The target is the HTH-type transcriptional regulator Mb3439c from Mycobacterium bovis.

Target sequence: MTTRPATDRRKMPTGREEVAAAILQAATDLFAERGPAATSIRDIAARSKVNHGLVFRHFGTKDQLVGAVLDHLGTKLTRLLHSEAPADIIERALDRHGRVLARALLDGYPVGQLQQRFPNVAELLDAVRPRYDSDLGARLAVAHALALQFGWRLFAPMLRSATGIDELTGDELRLSVNDAVARILEPH

Starting nanobody sequence: QLQLVESGGGLVQAGGSMRLSCAASRNTVILNMGWHRQAPGKQRELVAKIDYGDSTYADSVKGRFTISRDNTKNTVYLQMNSLKVEDTAVYYCAARFYYGYSTYWGQGTQVTVSS

Folding the sequences together gives this model.
């Protein structure tokens, strides 16, 4: 039996779950760095140190892989929200998910059709629905709140510069955005 | 500005029951709410947490404590039955709000279980 140290196994994933995890990690990193359109299956295979045929076997087409990456990030966020994770860990997960989503959208991927799970949105809807007289009203409030949050997450440097609020600290801006989100989610 | 207000603590005999309440001072969206406790000389520990229908309990309180939530009032309750002397602690309400995902803490309410 081999006496290889556990650290030597870092070079190549060998189990089915290890291969899938390595592919997801590599795809997530590359999609965040350069977007899906600029990332080939061969790039992902090289980064994850797996055969590129295994990428297809595990995840199918590149479109399906984009969806799997988004589902993976959504599941991870949901787990963090249900844990004792501090806010900064949750914010980093939101930033990563938001960046990958934005890259996929800008590259023309139909992410709303590709992502199979929206668990964090479902939970927010469940929290908001009891406060509204109509289901459509609750759904619109959540959509507007998410749009505002994504807008600030993705475009803050431009928005700050264009409106002359660069002097606000990150914390002051965060509090202002949080207040705006709260007002959007309050019933009318 | 934003506050969590606990109520319902006090002195109770072992075997007895007590109900704690916690209300947010602002009516906004809360992702989860829960209770932690800190006994003298001990670390603060999770007692119970509720995430929109899913409840999590510390092993030491399972079957004796029940957490519940009124989403329309941003209020969480902790029903404590079959109280033991080791349940004596300051009980803190905690909530994670949707915006910012920060955890807010109440000032705490003392629960004392006498033998």
């Amino acid at each position: 039996m081999t006496t290889r140290p556990a650290t030597d196994r870092r070079k190549m994933p060998t189990g089915r779950e290890e291969v899938a995890a390595a592919i997801l990690q590599a795809a997530t990193d590359l999609f965040a760095e350069r977007g899906p359109a600029a990332t080939s299956i061969r790039d992902i295979a090289a980064r994850s140190k797996v055969n590129h045929g295994l990428v297809f076997r595990h995840f199918g087409t590149k479109d399906q892989l984009v969806g799997a990456v988004l589902d993976h990030l959504g599941t991870k966020l949901t787990r963090l929200l249900h844990s004792e994770a501090p806010a900064d860990i949750i914010e980093r997960a939101l930033d990563r998910h938001g960046r990958v989503l934005a890259r996929a959208l800008l590259d023309g991927y139909p992410v709303g059709q590709l992502q199979q799970r929206f668990p964090n949105v479902a939970e927010l809807l469940d929290a908001v629905r009891p406060r509204y007289d109509s289901d459509l009203g609750a759904r619109l409030a959540v959509a507007h709140a998410l749009a505002l949050q994504f807008g600030w997450r993705l475009f803050a440097p431009m928005l700050r510069s264009a409106t002359g609020i660069d002097e606000l600290t990150g914390d002051e801006l965060r509090l202002s955005v949080n207040d705006a989100v709260a007002r959007i989610l309050e019933p009318h | 500005q934003l506050q969590l207000v606990e109520s319902g603590g006090g002195l109770v005999q072992a075997g007895g029951s007590m109900r704690l309440s916690c209300a947010a001072s602002r009516n906004t969206v809360i992702l989860n709410m829960g209770w932690h406790r800190q006994a003298p000389g001990k670390q603060r520990e999770l007692v119970a947490k509720i995430d929109y229908g899913d409840s999590t309990y510390a092993d030491s309180v399972k079957g004796r404590f029940t957490i519940s939530r009124d989403n329309t009032k941003n209020t969480v309750y902790l029903q404590m039955n079959s109280l033991k002397v080791e349940d004596t602690a300051v009980y803190y309400c905690a909530a994670r709000f949707y915006y910012g995902y920060s955890t807010y803490w109440g000032q705490g309410t003392q629960v004392t279980v006498s033998s």

Every structure and binding outcome here is a computed prediction, not a measurement.

Q: Suppose someone swaps in K49T/Y52N/Y99G. Is that a predicted upgrade for binding?

A: No, more of a wash, so the starting design remains the incumbent. The binder gives up Lys49's salt bridge to target Glu84 and both tyrosines' packing. New contacts from binder Gln1 and Thr28 may compensate.

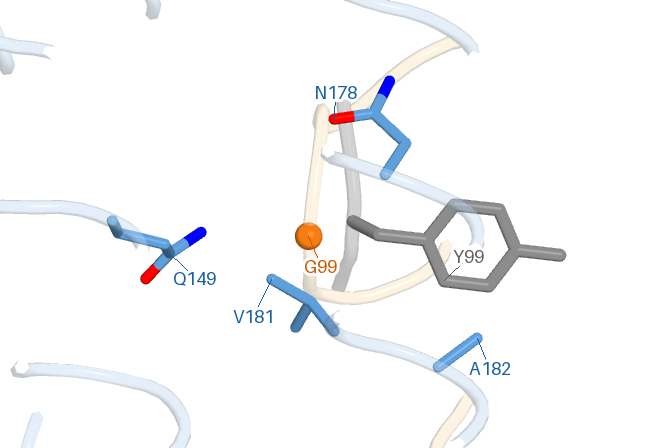
Y99G beside target Asn178, Val181 and Ala182, with the old side chain gray, the new orange and target residues blue. The close-ups each come from a single predicted structure, whose polar contacts are dashed; the text follows the consensus of the predictions, so the two can differ.

Q: Would K49Y be expected to make the binder better?

A: Probably not; it looks worse and is dropped. Binder Lys49 pairs with target Glu84 and hydrogen-bonds to the His82 backbone. Tyrosine lacks that positive charge, a plausible cost, though the variant cannot be placed reliably on the target.

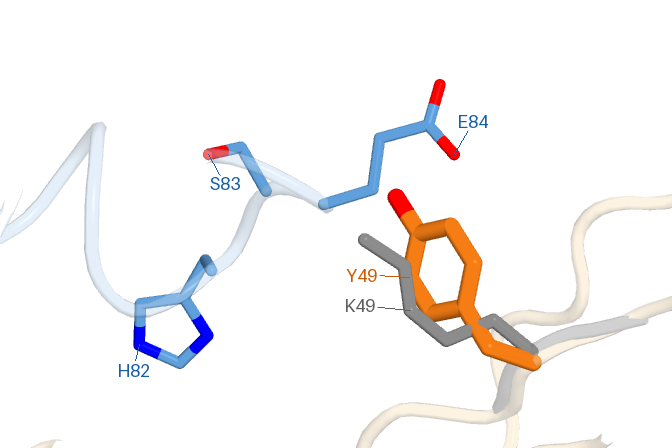
K49Y near target His82, Ser83 and Glu84, with the old binder laid onto the new pose.

Q: Does D51R/S102R give better predicted affinity than the incumbent has?

A: No, far poorer affinity, so the incumbent stays. Binder Asp51 hydrogen-bonds to target His82, while binder Ser102 only grazes target Ala87. The variant's binding geometry is too uncertain to explain the drop or blame either arginine.

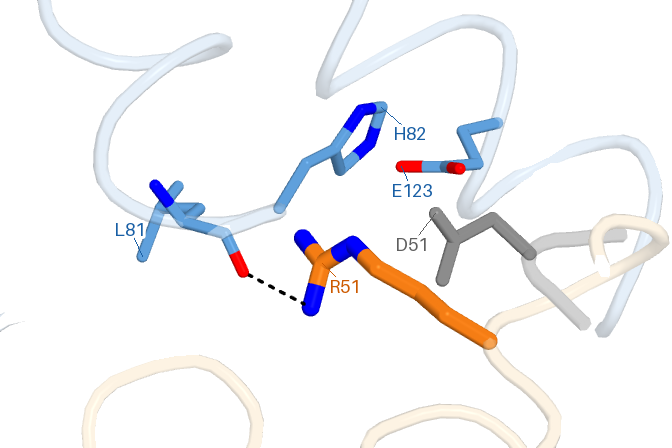
D51R near target Leu81, His82 and Glu123.

Q: For predicted binding, is the V29E/Y52M/Y99Q variant an upgrade or a downgrade?

A: A downgrade, and it is not kept. Binder Glu29 gains a salt bridge to target Arg131 but loses valine's contact with Leu185. Binder Met52 shifts to target His82 and Glu123, and binder Gln99 lacks tyrosine's packing against target Asn178 and Ala182. The lost packing may outweigh the new charge pair.

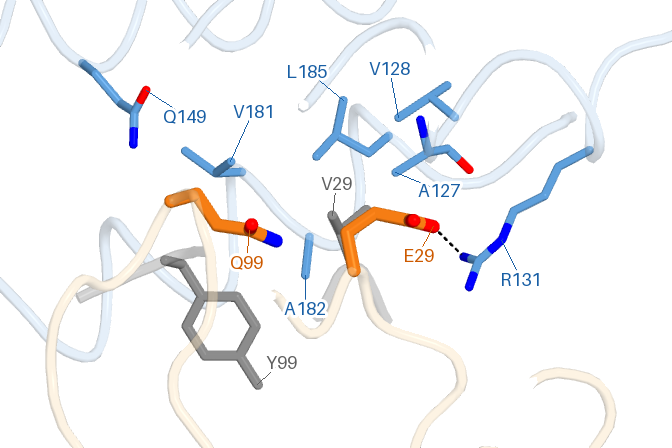
V29E/Y99Q among target Arg131, Gln149, Val181 and Leu185.

Q: Does R26H/Y52Q/G100Q improve modelled binding, or is it a liability?

A: It's a slight liability, and the incumbent stands. Binder Gln52 hydrogen-bonds to target His82 and Glu123, and binder Gln100 to target Asn178. However, binder Thr28 and Val29 lose their respective holds on target Arg131 and Leu185, which may cancel those gains.

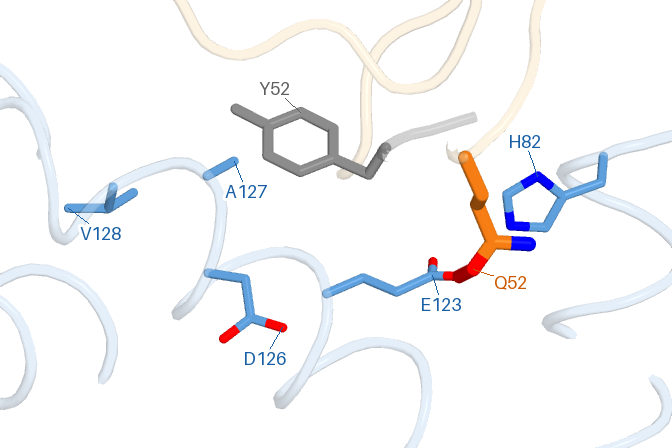
Y52Q among target His82, Glu123, Asp126 and Ala127.

Q: Suppose someone swaps in G53R/G100D/S102R. Is that a predicted upgrade?

A: Yes, a slight upgrade, and it becomes the incumbent. Previously almost idle positions now form salt bridges: binder Arg53, Asp100 and Arg102 pair with target Asp126, Arg174 and Asp171, respectively. Matching the surface charges probably helps, although the binder's Arg102 also sits near the target's like-charged Arg174.

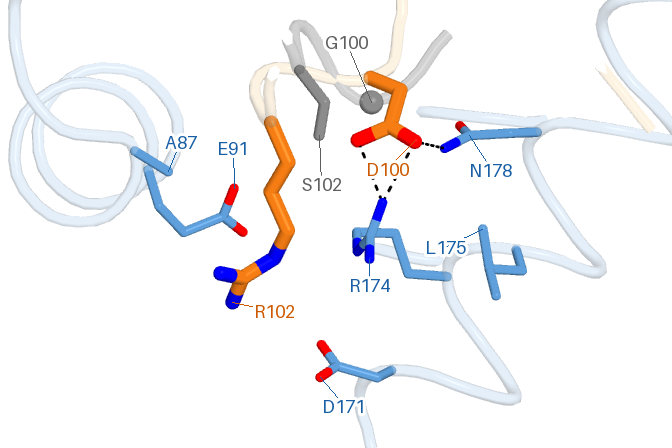
G100D/S102R beside target Asp171, Arg174 and Asn178.

Q: Would L31P/Y98F/D100G be expected to make the binder better?

A: Probably not; it looks worse and is set aside. Glycine cannot reproduce binder Asp100's bonds to target Arg174 and Asn178, and proline may distort the loop where binder Leu31 meets target Leu81 and His82. Without a dependable model of the complex, these remain guesses.

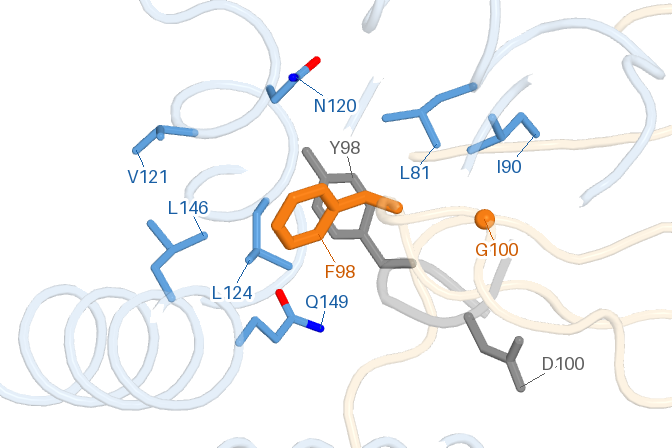
Y98F/D100G with target Leu81, Ile90, Leu124 and Gln149.

Q: Does Y52V/Y101S give better computed affinity than the incumbent has?

A: Yes, better affinity, and both replacements carry forward. Binder Val52 keeps the contact with target Ala127 using less bulk. Binder Ser101 still touches target Ile90, trading Leu94 for Ala87 and a hydrogen bond to Glu91. Smaller side chains may seat better against these helices, even though binder Asp100 loses its salt bridge.

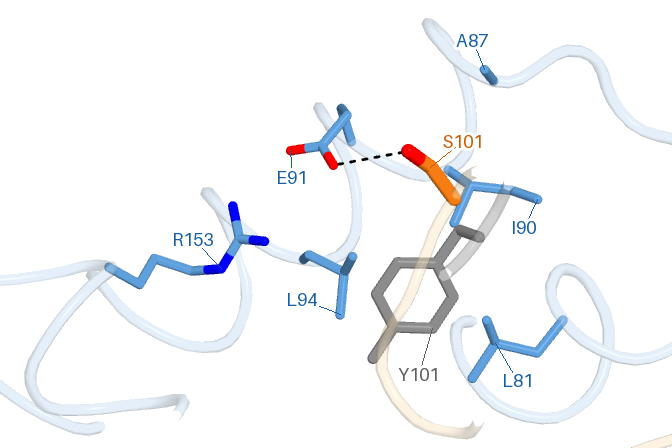
Y101S beside target Ala87, Ile90, Glu91 and Leu94.

Q: For predicted binding, is Y99M/S101V/R102L an upgrade or a downgrade?

A: A downgrade, so the incumbent holds. Binder Met99 lies among hydrophobic target residues but lacks tyrosine's hydrogen bond to Asn120. Binder Val101 likewise loses serine's bond to target Glu91, and binder Leu102 rests against target Arg174. Nonpolar contact apparently fails to repay the lost polar bonds.

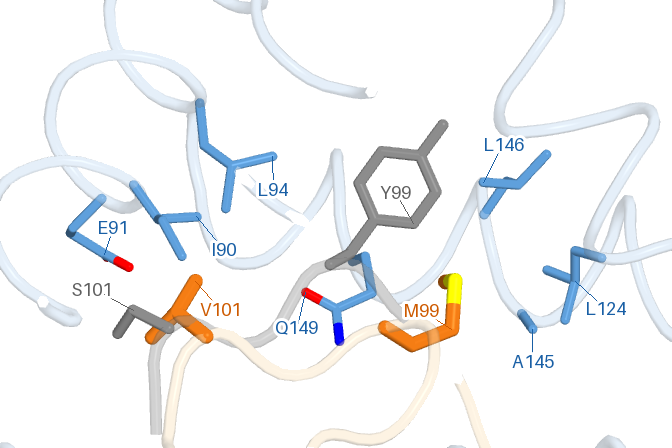
Y99M/S101V among target Ile90, Glu91, Leu124 and Gln149.

Q: Does R96F improve predicted binding, or is it a liability?

A: It's a severe liability and is rejected. Binder Arg96 hydrogen-bonds to the target backbone at Leu81 and Ser83, which a phenyl ring cannot do. No convincing bound arrangement emerges, suggesting that this arginine is an anchor.

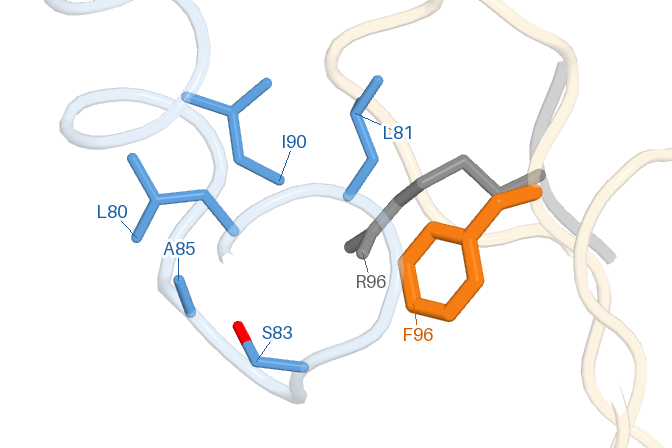
R96F near target Leu81, Ser83 and Ala85.

Q: Suppose someone swaps in Y98F alone. Is that an upgrade for modelled binding?

A: Yes, a slight one, and it joins the incumbent. Binder Phe98 stays against target Glu123 and Leu124 and adds Ala127, though its backbone bond to Gln149 disappears. This largely nonpolar patch may prefer a ring without a hydroxyl.

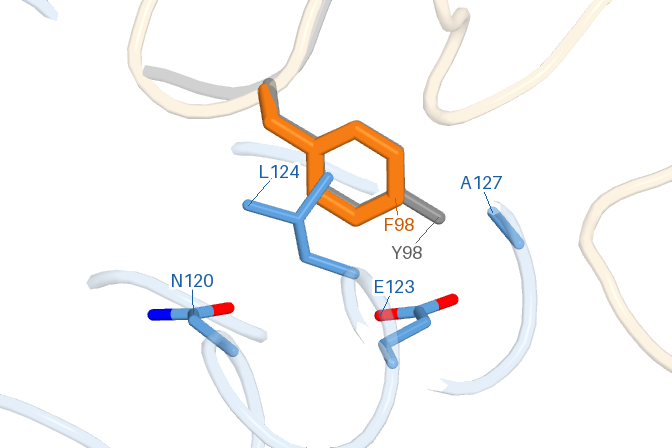
Y98F beside target Glu123, Leu124 and Ala127.

Q: Would R26E/N27D/D51K be expected to make the binder better?

A: Probably, yes, and this variant takes over as incumbent. Binder Asp27 forms a salt bridge with target Arg131, despite the target's nearby Glu186. Binder Lys51 keeps the contact with target His82 while removing a negative charge beside Glu123. Binder Glu26 has no lasting contact. Better charge matching is a likely reason, but no replacement is isolated.

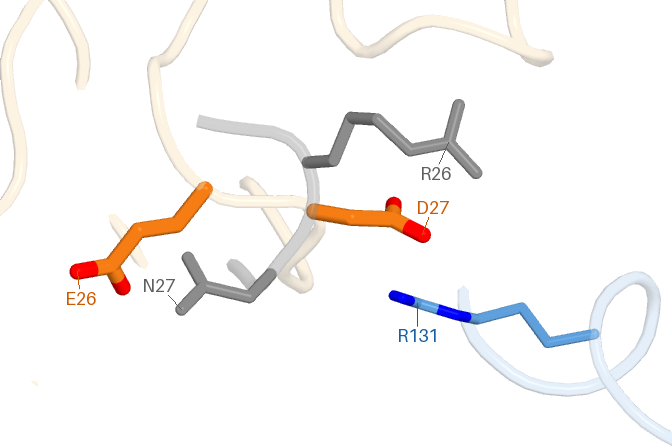
R26E/N27D with target Arg131, the old binder superimposed on the new pose.

Q: Does T28E give better predicted affinity than the incumbent has?

A: No, far poorer affinity, so threonine stays. Binder Thr28 only brushes target Arg131 and Ala182. Glutamate presses against Ala182 but brings its charge near target Asp179. Repulsion may unsettle the wider interface, where binder Asp100 loses its restored pairing with target Arg174.

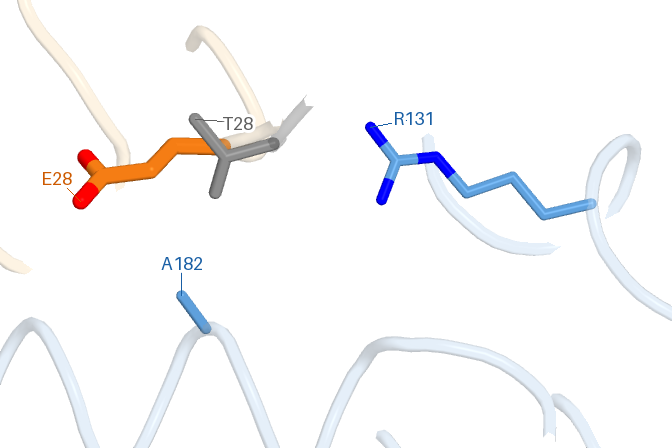
T28E near target Arg131 and Ala182.

Q: For computed binding, is T28Y/L31F an upgrade or a downgrade?

A: A downgrade, and it is discarded. Binder Tyr28 gains a hydrogen bond to target Asp179, and binder Phe31 covers target Leu81 and His82 as leucine does. Yet binder Asn32 and His36 lose their bonds to target His82 and Glu84, perhaps because the extra bulk shifts the fit.

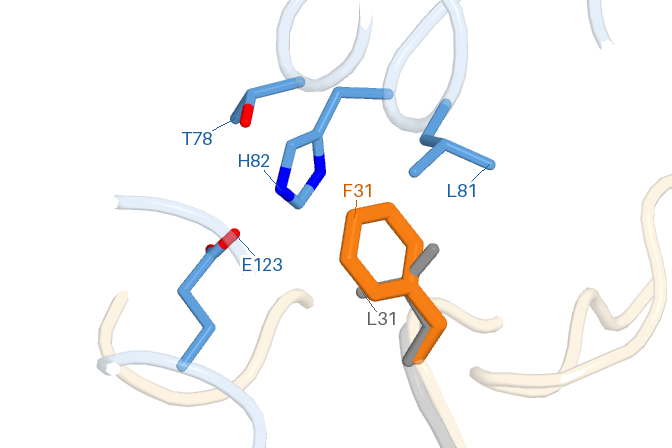
L31F beside target Thr78, Leu81, His82 and Glu123.

Q: Does D27N/N32S/Y99F improve predicted binding, or is it a liability?

A: Neither; it's neutral, and the incumbent remains. Binder Asn27 forfeits the salt bridge to target Arg131, and the shorter Ser32 loses the bonds to target Leu81 and His82. Binder Phe99 may make up the difference by settling among target Leu124, Leu146, Val181 and Leu185.

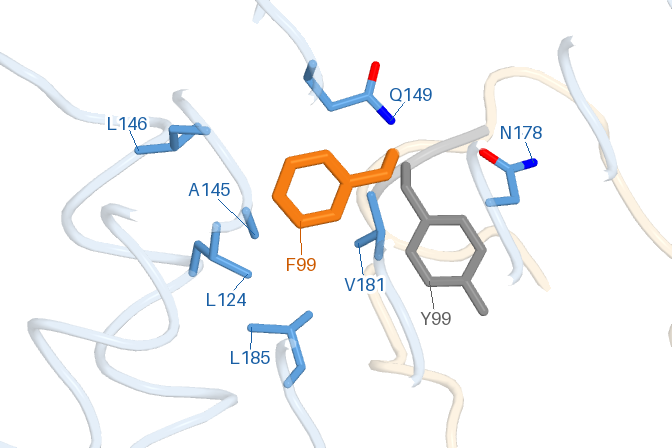
Y99F among target Leu124, Leu146, Val181 and Leu185.

Q: Suppose someone swaps in D27N/N32S/K51R. Is that a predicted upgrade?

A: No, more of a wash, and nothing carries forward. Binder positions 27 and 32 again lose their polar bonds. Binder Arg51 adds a hydrogen bond to target His82, where lysine only makes contact, possibly offsetting the losses.

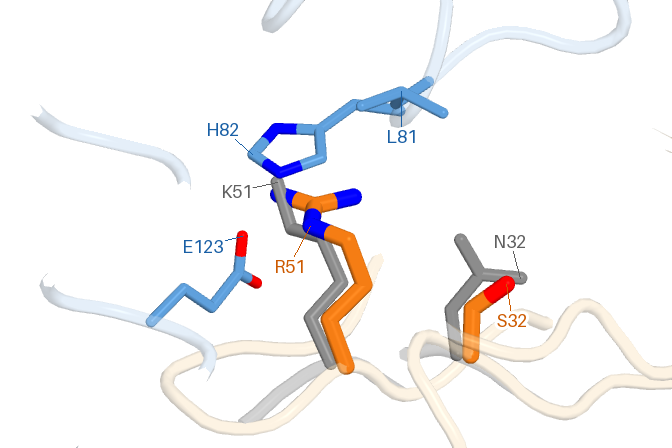
N32S/K51R near target Leu81, His82 and Glu123.

Q: Would N32S/Y99F/S101Y be expected to make the binder better?

A: Probably not; it looks slightly worse and is not adopted. Binder Ser32 again disengages, while Phe99 finds the same hydrophobic patch. Binder Tyr101 lies against target Leu81, Ile90 and Leu94 but loses serine's bond to Glu91. That loss, with the broken salt bridge from binder Lys49 to target Glu84, may tip the balance.

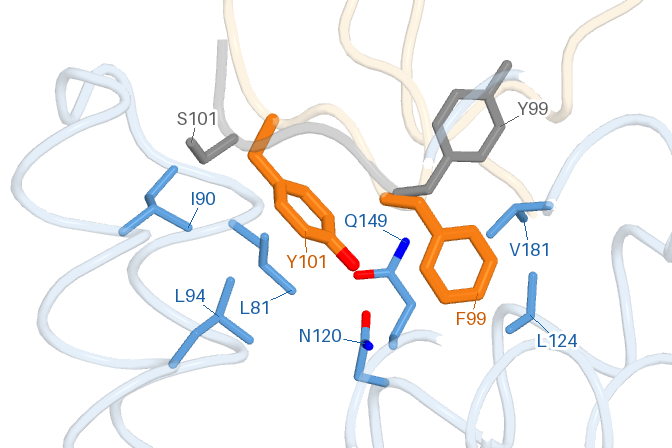
Y99F/S101Y among target Leu81, Ile90, Leu94 and Leu124.

The best design overall carries R26E/N27D/D51K/Y52V/G53R/Y98F/G100D/Y101S/S102R. It is predicted to bind far better than the starting nanobody, with moderate confidence in its modelled interface.

Final sequence: QLQLVESGGGLVQAGGSMRLSCAASEDTVILNMGWHRQAPGKQRELVAKIKVRDSTYADSVKGRFTISRDNTKNTVYLQMNSLKVEDTAVYYCAARFFYDSRTYWGQGTQVTVSS

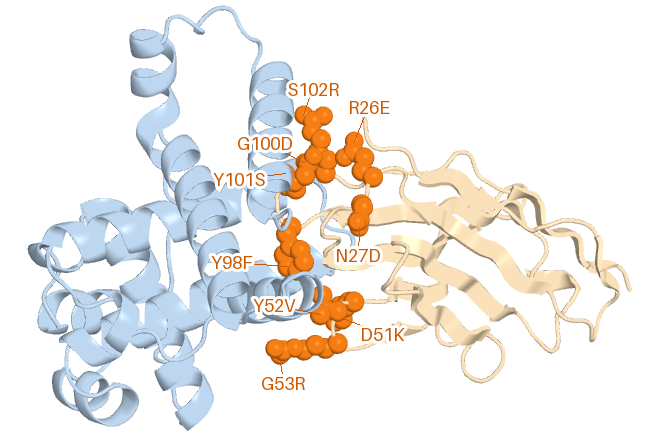
The final complex, with the target pale blue, the binder pale orange and side chains that differ from the start as orange spheres.

The predictions favor a binder that grips the target's Leu81 to Ala85 stretch with polar side chains. Binder Arg96 bonds to its backbone and binder Lys49 pairs with target Glu84; an aromatic replacement at either position is enough to weaken predicted binding.

Along the target's helices, they favor hydrophobic packing: binder Phe98 against target Leu124, an aromatic at binder position 99 against target Val181, and binder Val29 against target Val128 and Leu185. The binder's compact Val52 and Ser101 are favored as a pair, with serine bonding to target Glu91.

They also favor complementary charges, with binder Asp27, Arg53, Asp100 and Arg102 facing target Arg131, Asp126, Arg174 and Asp171, respectively, although these gains all come from combined replacements. They disfavor glutamate at binder position 28 near target Asp179, bulky rings at binder positions 28 and 31 together, and trading the polar side chains at binder positions 99, 101 and 102 all at once for nonpolar ones.